# Substitutions in a minibinder against 2'-5' RNA ligase

The target was the 2'-5' RNA ligase of Cellulomonas hominis.

Target sequence: MAHTVLQLPVFDLEPFVRARLRAENPRLREPEGDTWCAHVALLDPFVDEADAGPELFQALARECARWDPLVLRLAEIRRLPGGPICLAPEPSDRLVAMTEAFAAAFPGHPAHGGAGDRAVPHVPLGHDVPDADLDLLRGWLPQTALVEDVHLVSWSQTEVRTIASFPLRGVAHP

Starting binder sequence: GLKFDIKKEEDIPPLAAYVKQQLDEGVSPEEAVEFLKKQYEEVEDEKIRDFIQSFINFLEELAKYLKRRGR

The two are predicted to dock like this:
């Protein structure tokens, strides 16, 4: 079953995340073009793809334009409740504020699958991440990631595909 | 050429950091993979072998990533 996610791409982790996704999802086709699997979710799930039309895209572009590009520091590995492993990006307060703003602008679409009033920003790495992969990651961190876009992405068992991209422009409305 | 002596589990994080530094200085992911494959053949410790295999898998994805960026 496919669903969409509104997400911040974290390009610098893409090789690690793709290696993990392929290991855990052998039926997943190689993502094409401008698709980035490493991410921080803003709204997940978001709209049905059939409802992603020009008015939604214009609203997303307007909201995204209000935010500066982000510089994220990726250094801390965490285990979430229930067992998943993730990275904790910094600064967290800015990501929380952004998630809350998007949730308010697009009501009915929770951050992180409706896990409460306040999303904990994170980069998913998987449930059963082997110690070898964690050791690799520990030697590879810290990383600094520049995020200049928000992506609307379709996720299924066989495909990850970018539907649209929306620049972060930092345009304040007078 | 890449040179790193990996004998103990405590060498794993320094190996990762060493290869990262070599890539930053212009070593190709393919050259790093060949180095790690040779290390894999010489190492008997299962944890070190698992780490090397994970690193090879990562570097293969890194090669794809760099190609997508027009490298």
């Amino acid at each position: 079953m496919a669903h969409t996610v509104l997400q911040l791409p974290v390009f610098d982790l893409e090789p690690f995340v793709r290696a993990r996704l392929r290991a855990e999802n052998p039926r997943l086709r190689e993502p094409e073009g401008d698709t980035w699997c490493a991410h921080v979710a803003l709204l997940d799930p978001f709209v049905d793809e059939a409802d992603a039309g020009p008015e939604l895209f214009q609203a997303l572009a307007r909201e995204c334009a209000r935010w500066d590009p982000l510089v994220l520091r990726l250094a801390e590995i965490r285990r979430l409740p229930g067992g998943p492993i993730c990275l904790a990006p910094e600064p967290s307060d800015r990501l929380v504020a952004m998630t809350e703003a998007f949730a308010a602008a697009f009501p009915g679409h929770p951050a992180h699958g409706g896990a409460g009033d306040r999303a904990v920003p994170h980069v998913p790495l998987g449930h059963d991440v082997p110690d070898a992969d964690l050791d690799l990651l520990r030697g590879w961190l810290p990383q600094t990631a520049l995020v200049e876009d928000v992506h609307l992405v379709s996720w299924s068992q066989t495909e990850v595909r970018t539907i649209a991209s929306f620049p972060l422009r930092g345009v304040a409305h007078p | 050429g890449l040179k790193f002596d990996i004998k103990k589990e405590e060498d794993i994080p320094p190996l990762a950091a060493y290869v990262k530094q070599q890539l930053d200085e212009g070593v190709s992911p393919e050259e790093a993979v060949e180095f790690l494959k040779k290390q894999y053949e010489e190492v008997e410790d299962e944890k070190i072998r698992d780490f090397i295999q994970s690193f090879i898998n990562f570097l293969e994805e890194l090669a794809k990533y760099l190609k997508r960026r027009g490298r």

All structures and effects on binding described here came from computation, not experiment.

## Phenylalanine 55 to leucine, arginine 68 to glutamine

The binder's Phe55 lay against target Leu136 and Trp140, while its Arg68 hydrogen-bonded to the target's Gly33 backbone, near the like-charged Arg18. The variant was predicted to bind about as well as the starting design, which remained the reference, the best design so far. Gln68 bonded to target Arg18 and the Pro31 backbone, but Leu55 only grazed its partners, and binder Lys20 lost a hydrogen bond. Gains and losses may have cancelled.

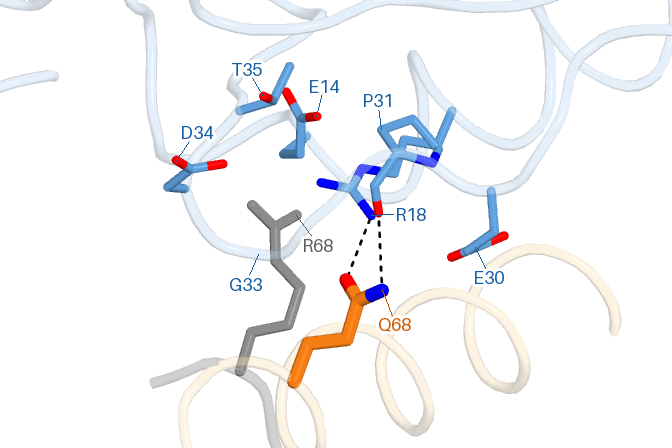
Arginine 68 to glutamine near target Arg18, Pro31 and Gly33, with the old side chain gray, the new orange and target residues blue. These views use one predicted model apiece and draw its polar contacts as dashes; only those that persist from model to model count as bonds in the text.

## Lysine 20 to alanine, phenylalanine 58 to methionine, glutamate 61 to serine

Lys20 had bonded to the target's Trp140 backbone, Phe58 had covered target Pro15, Phe16, Leu136 and Trp140, and Glu61 had formed a salt bridge with target Arg22. By the model, this variant was far less likely to bind. It could not be placed reliably, perhaps because two polar anchors disappeared together.

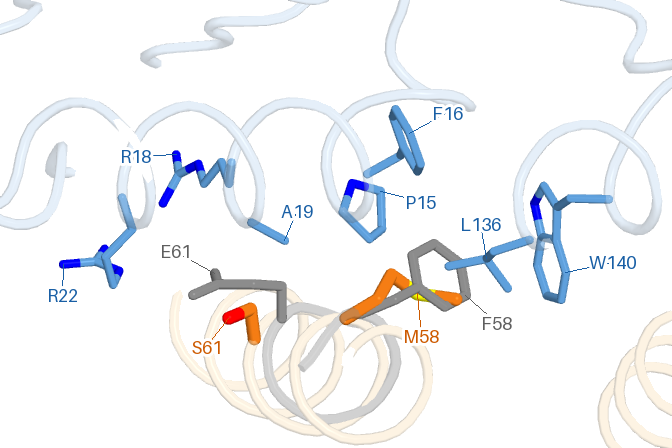
Phenylalanine 58 to methionine and glutamate 61 to serine, overlaid on the reference pose near target Phe16 and Arg22.

## Alanine 16 to serine, phenylalanine 58 to aspartate, tyrosine 65 to methionine

Ala16 had touched target Gly139, Phe58 the hydrophobic patch around target Phe16, and Tyr65 target Glu14, Pro15 and Trp36. Predicted binding was much worse, and no dependable pose emerged. Burying aspartate's charge in a nonpolar patch was a plausible cause, though it was not tested alone.

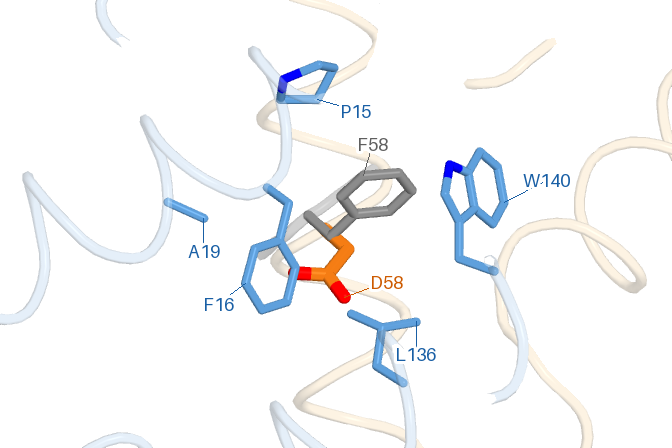
Phenylalanine 58 to aspartate, overlaid on the reference pose near target Pro15, Phe16 and Leu136.

## Lysine 20 to tryptophan, lysine 47 to arginine

Lys20 had rested on target Trp140 and bonded to its backbone, whereas Lys47 scarcely reached target Asp135. The variant was predicted to bind far worse, and its position was uncertain. Since arginine preserved the charge at 47, suspicion fell mainly on the bulky ring replacing lysine's flexible chain at 20.

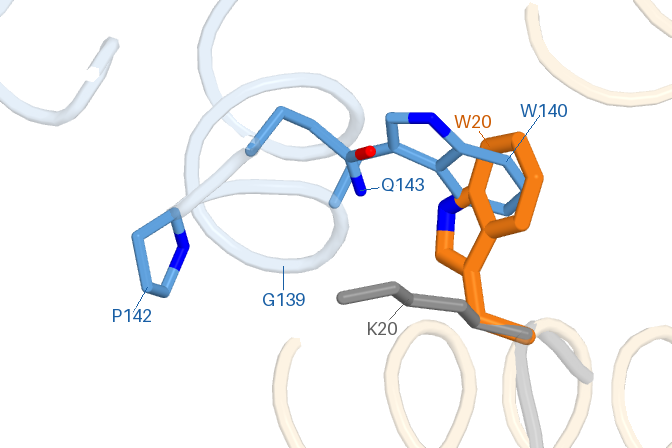
Lysine 20 to tryptophan, overlaid on the reference pose near target Trp140 and Pro142.

## Glutamate 42 to lysine, serine 54 to alanine, phenylalanine 58 to valine

Glu42 had no lasting target contact. In the binder's third helix, Ser54 had touched target Ala132 and bonded to Asp133, and Phe58 had occupied the hydrophobic patch. The model judged this variant more likely to bind, and it became the reference. Ala54 sat against target Ala132 and Asp133, while Val58 kept target Pro15, Phe16 and Leu136 but not Trp140. Smaller side chains may have seated the helix better, although Lys20 lost its backbone bond and no substitution could be credited individually.

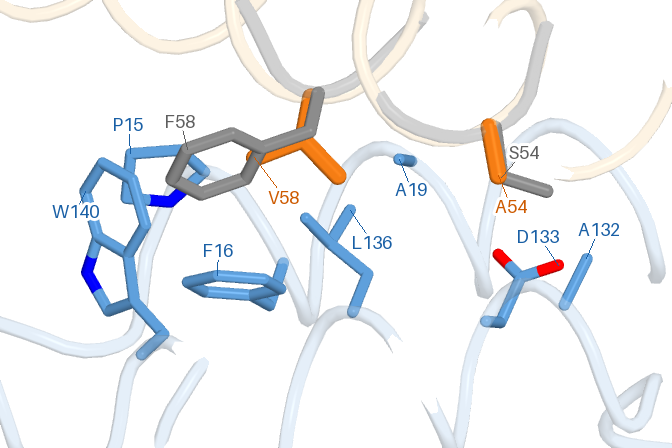
Phenylalanine 58 to valine and serine 54 to alanine near target Phe16, Ala132 and Asp133.

## Phenylalanine 51 to tyrosine, asparagine 57 to aspartate, glutamate 61 to lysine

Phe51 had contacted target Asp135 and Leu136, Asn57 had brushed target Ala19, and Glu61 had paired with target Arg22. Binding became far less likely in the model, which found no convincing pose. Lys61 would have faced target Arg18 and Arg22, suggesting charge repulsion.

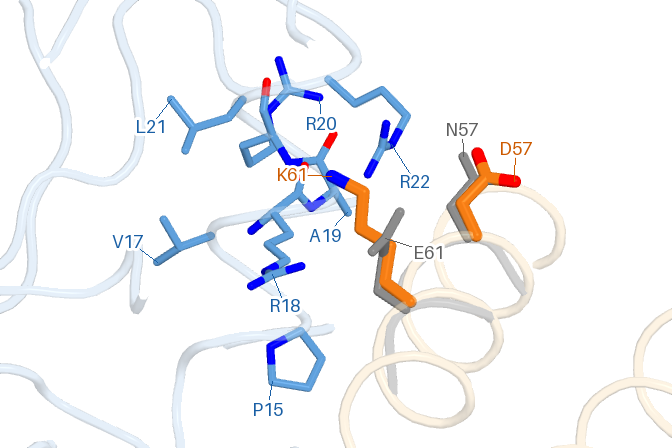
Glutamate 61 to lysine and asparagine 57 to aspartate, overlaid on the reference pose near target Arg18, Ala19 and Arg22.

## Isoleucine 12 to methionine, glutamate 41 to alanine, tyrosine 65 to phenylalanine

In the reference, neither Ile12 nor Glu41 touched the target consistently, and Tyr65 met target Glu14 and Trp36. This combination was predicted to bind better and was carried forward. Met12 reached target Asp135, Phe65 added target Arg18 to the ring's contacts, and Ala16 regained target Gly139. Extra packing at both ends of the interface may have helped.

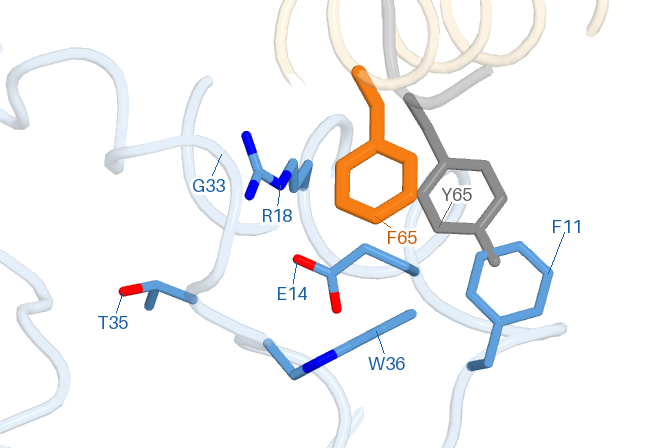
Tyrosine 65 to phenylalanine beside target Glu14, Arg18 and Trp36.

## Aspartate 50 to serine, alanine 54 to serine, phenylalanine 65 to tyrosine

Asp50 had skimmed target Ala132, Ala54 had met target Ala132 and Asp133, and Phe65 target Glu14, Arg18 and Trp36. The variant was predicted to bind worse. Ser54 recovered its hydrogen bond to Asp133, but Tyr65 retained only Trp36, and binder Lys64 lost its salt bridge to target Glu30. The restored bond apparently did not repay these losses.

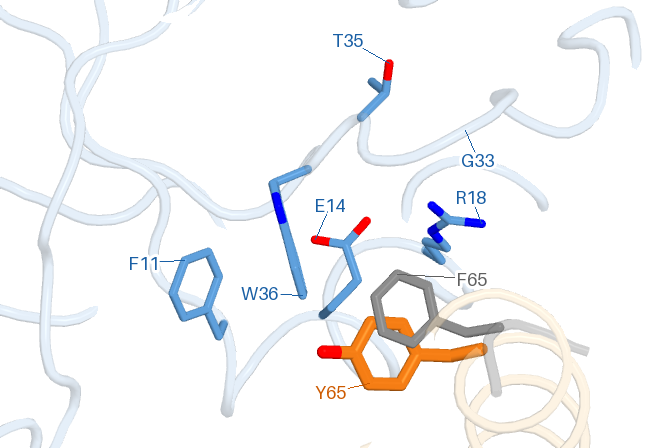
Phenylalanine 65 to tyrosine beside target Glu14, Arg18 and Trp36.

## Leucine 59 to tyrosine

Leu59 had leaned on target Trp140. This single substitution made binding less likely, by the model. Tyr59 touched the same residue, so the contacts left the decline unexplained.

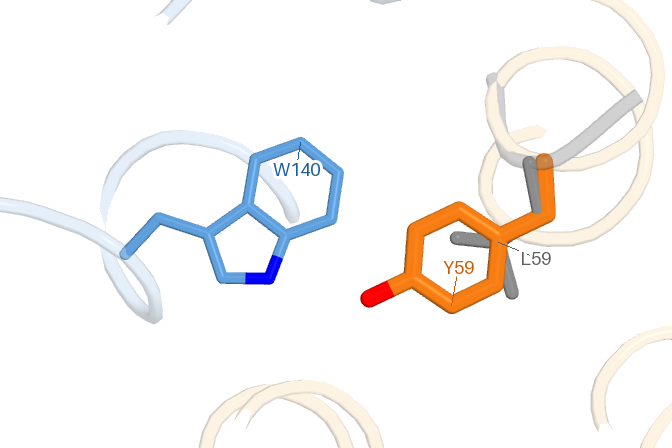
Leucine 59 to tyrosine next to target Trp140.

## Aspartate 24 to alanine, phenylalanine 55 to leucine

Asp24 had lacked a steady partner, and Phe55 had lain on target Leu136 and Trp140. Predicted binding improved, making this variant the reference. Leu55 kept both contacts, Ala16 reached target Leu136, and Lys20 bonded to the backbones of target Trp140 and Pro142. Ala54 lost target Asp133 and Lys64 its salt bridge. Either substitution might have shifted the first helix into a better position.

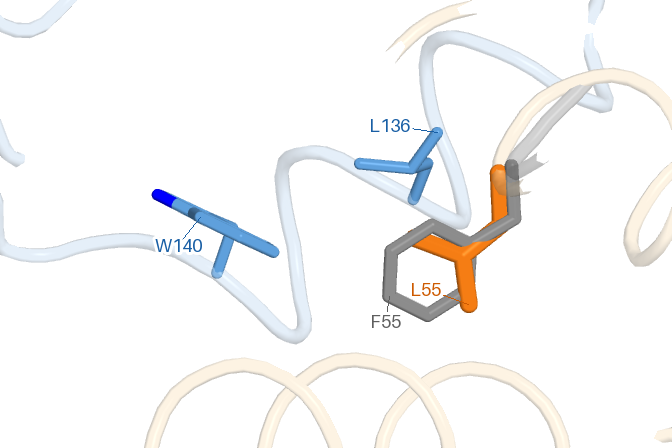
Phenylalanine 55 to leucine beside target Leu136 and Trp140.

## Leucine 55 to phenylalanine

Leu55, in contact with target Leu136 and Trp140, was reverted while Ala24 stayed. The result was predicted to bind better and replaced the reference. Phe55 had the same partners, perhaps covering them more fully; Ala54 regained target Asp133 and Ala16 lost target Leu136. The reversion pointed to aspartate 24 to alanine as the source of the preceding gain, despite its lack of steady contact.

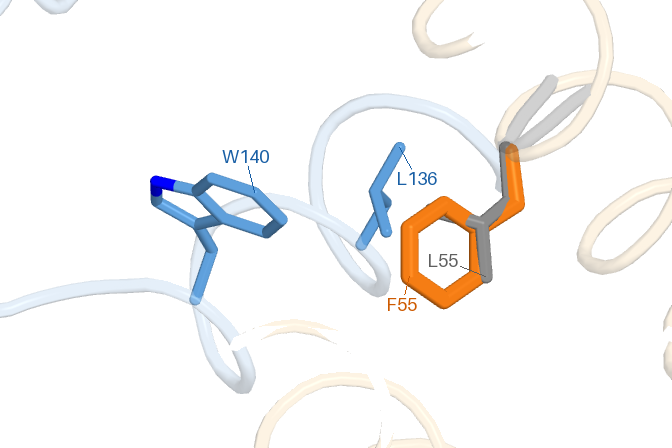
Leucine 55 to phenylalanine beside target Leu136 and Trp140.

## Lysine 20 to glutamine, leucine 62 to lysine, phenylalanine 65 to alanine

Lys20 had bonded to target Trp140, Pro142 and Gln143, Leu62 had covered target Pro15, and Phe65 had met target Glu14 and Trp36. The model rated binding far less likely and gave no trustworthy pose. Disrupted hydrogen bonds, a charge against proline and the missing ring could each have contributed.

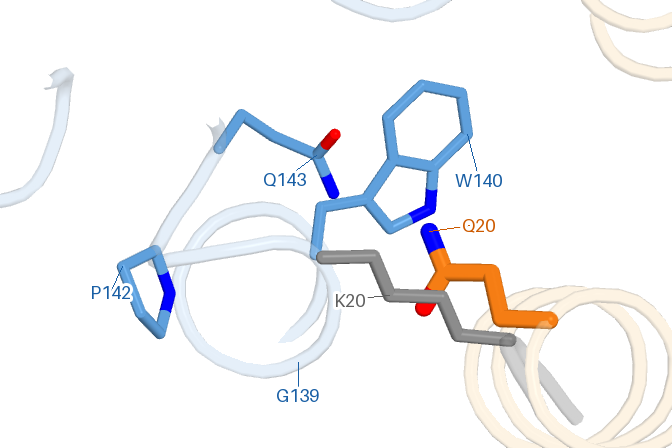
Lysine 20 to glutamine near target Trp140, Pro142 and Gln143.

## Phenylalanine 51 to threonine

Phe51 had pressed against target Asp135 and Leu136. With this substitution alone, the design was predicted to bind far worse. Thr51 touched target Ala132 instead, and contacts shifted elsewhere, with Met12 losing target Asp135 and Lys20 losing target Gln143. The short, polar side chain probably could not fill the space left by the ring.

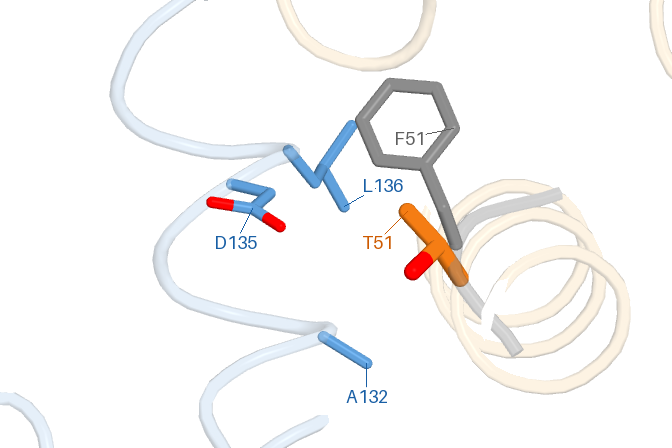
Phenylalanine 51 to threonine near target Ala132, Asp135 and Leu136.

## Glutamate 61 to arginine, leucine 62 to isoleucine

Both original residues had touched target Pro15, and Glu61 had also paired with target Arg22. Much worse binding was predicted, with no reliable placement. As with lysine earlier, a positive charge at 61 probably repelled the target's arginines, although isoleucine's branching may also have mattered.

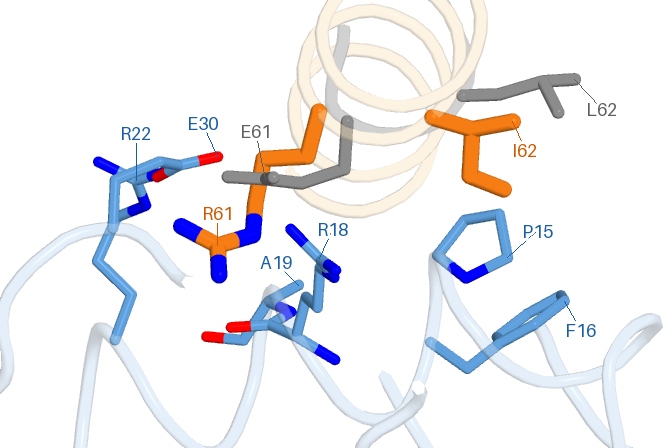
Glutamate 61 to arginine and leucine 62 to isoleucine, overlaid on the reference pose near target Pro15, Arg18 and Arg22.

## Proline 13 to threonine, leucine 23 to tryptophan, phenylalanine 51 to valine

Pro13 had grazed target Gly139, Leu23 had met target Trp140, and Phe51 target Asp135 and Leu136. This variant was far less likely to bind, by the model, and its pose was unresolved. Losing the ring at 51 may have sufficed, possibly compounded by crowding from Trp23.

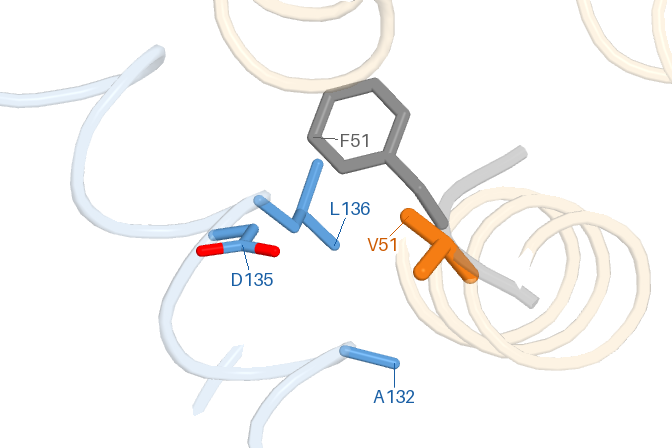
Phenylalanine 51 to valine near target Ala132, Asp135 and Leu136.

## Leucine 23 to valine, alanine 54 to asparagine, leucine 62 to phenylalanine

Leu23 had contacted target Trp140, Ala54 target Ala132 and Asp133, and Leu62 target Pro15. Predicted binding worsened sharply. Val23 fell short of the target, Asn54 bonded to Asp133 but left Ala132, and Phe62 stayed on Pro15. Lys20 also lost target Gln143. Lost packing again seemed to outweigh a new hydrogen bond.

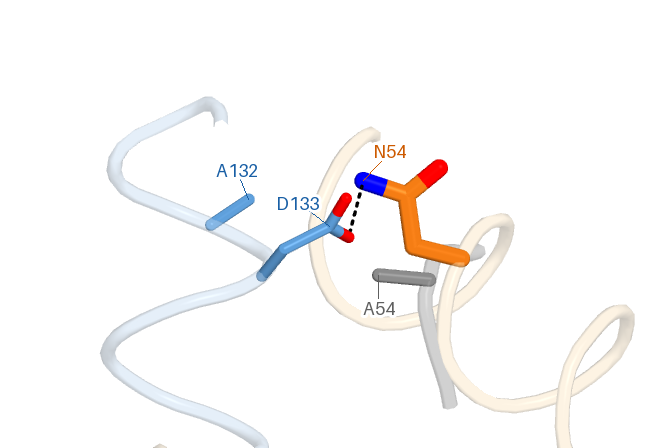
Alanine 54 to asparagine beside target Ala132 and Asp133.

## What the target wanted from a binder

The best design came from the reversion of leucine 55 to phenylalanine and was predicted to bind far better than the start. It differed from the start by Met12, Ala24, Ala41, Lys42, Ala54, Val58 and Phe65.

Final binder sequence: GLKFDIKKEEDMPPLAAYVKQQLAEGVSPEEAVEFLKKQYAKVEDEKIRDFIQAFINVLEELAKFLKRRGR

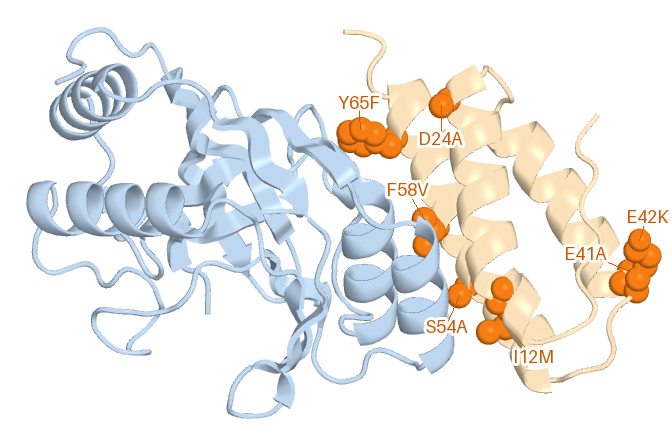
The final complex, with the target pale blue, the binder pale orange and side chains differing from the start as orange spheres.

The predictions favored a hydrophobic face built from the binder's first and third helices. Phe51 and Phe55 covered target Leu136, Leu23 and Phe55 met target Trp140, and Val58 and Leu62 lay on target Pro15. Small Ala54, Met12 against target Asp135 and Phe65 against target Trp36 completed the face, though they, like Val58, were favored only in combinations. Two polar anchors flanked it: Lys20, bonding to target Trp140, Pro142 and Gln143, and Glu61, pairing with target Arg22. Outside the contacts, alanine was preferred to aspartate at 24.

The predictions disfavored threonine at 51 and tyrosine at 59, each tested alone. Combined substitutions also argued against replacing Lys20, Leu23 or Leu62, and against a polar residue at 54, aspartate at 58 or a positive charge at 61.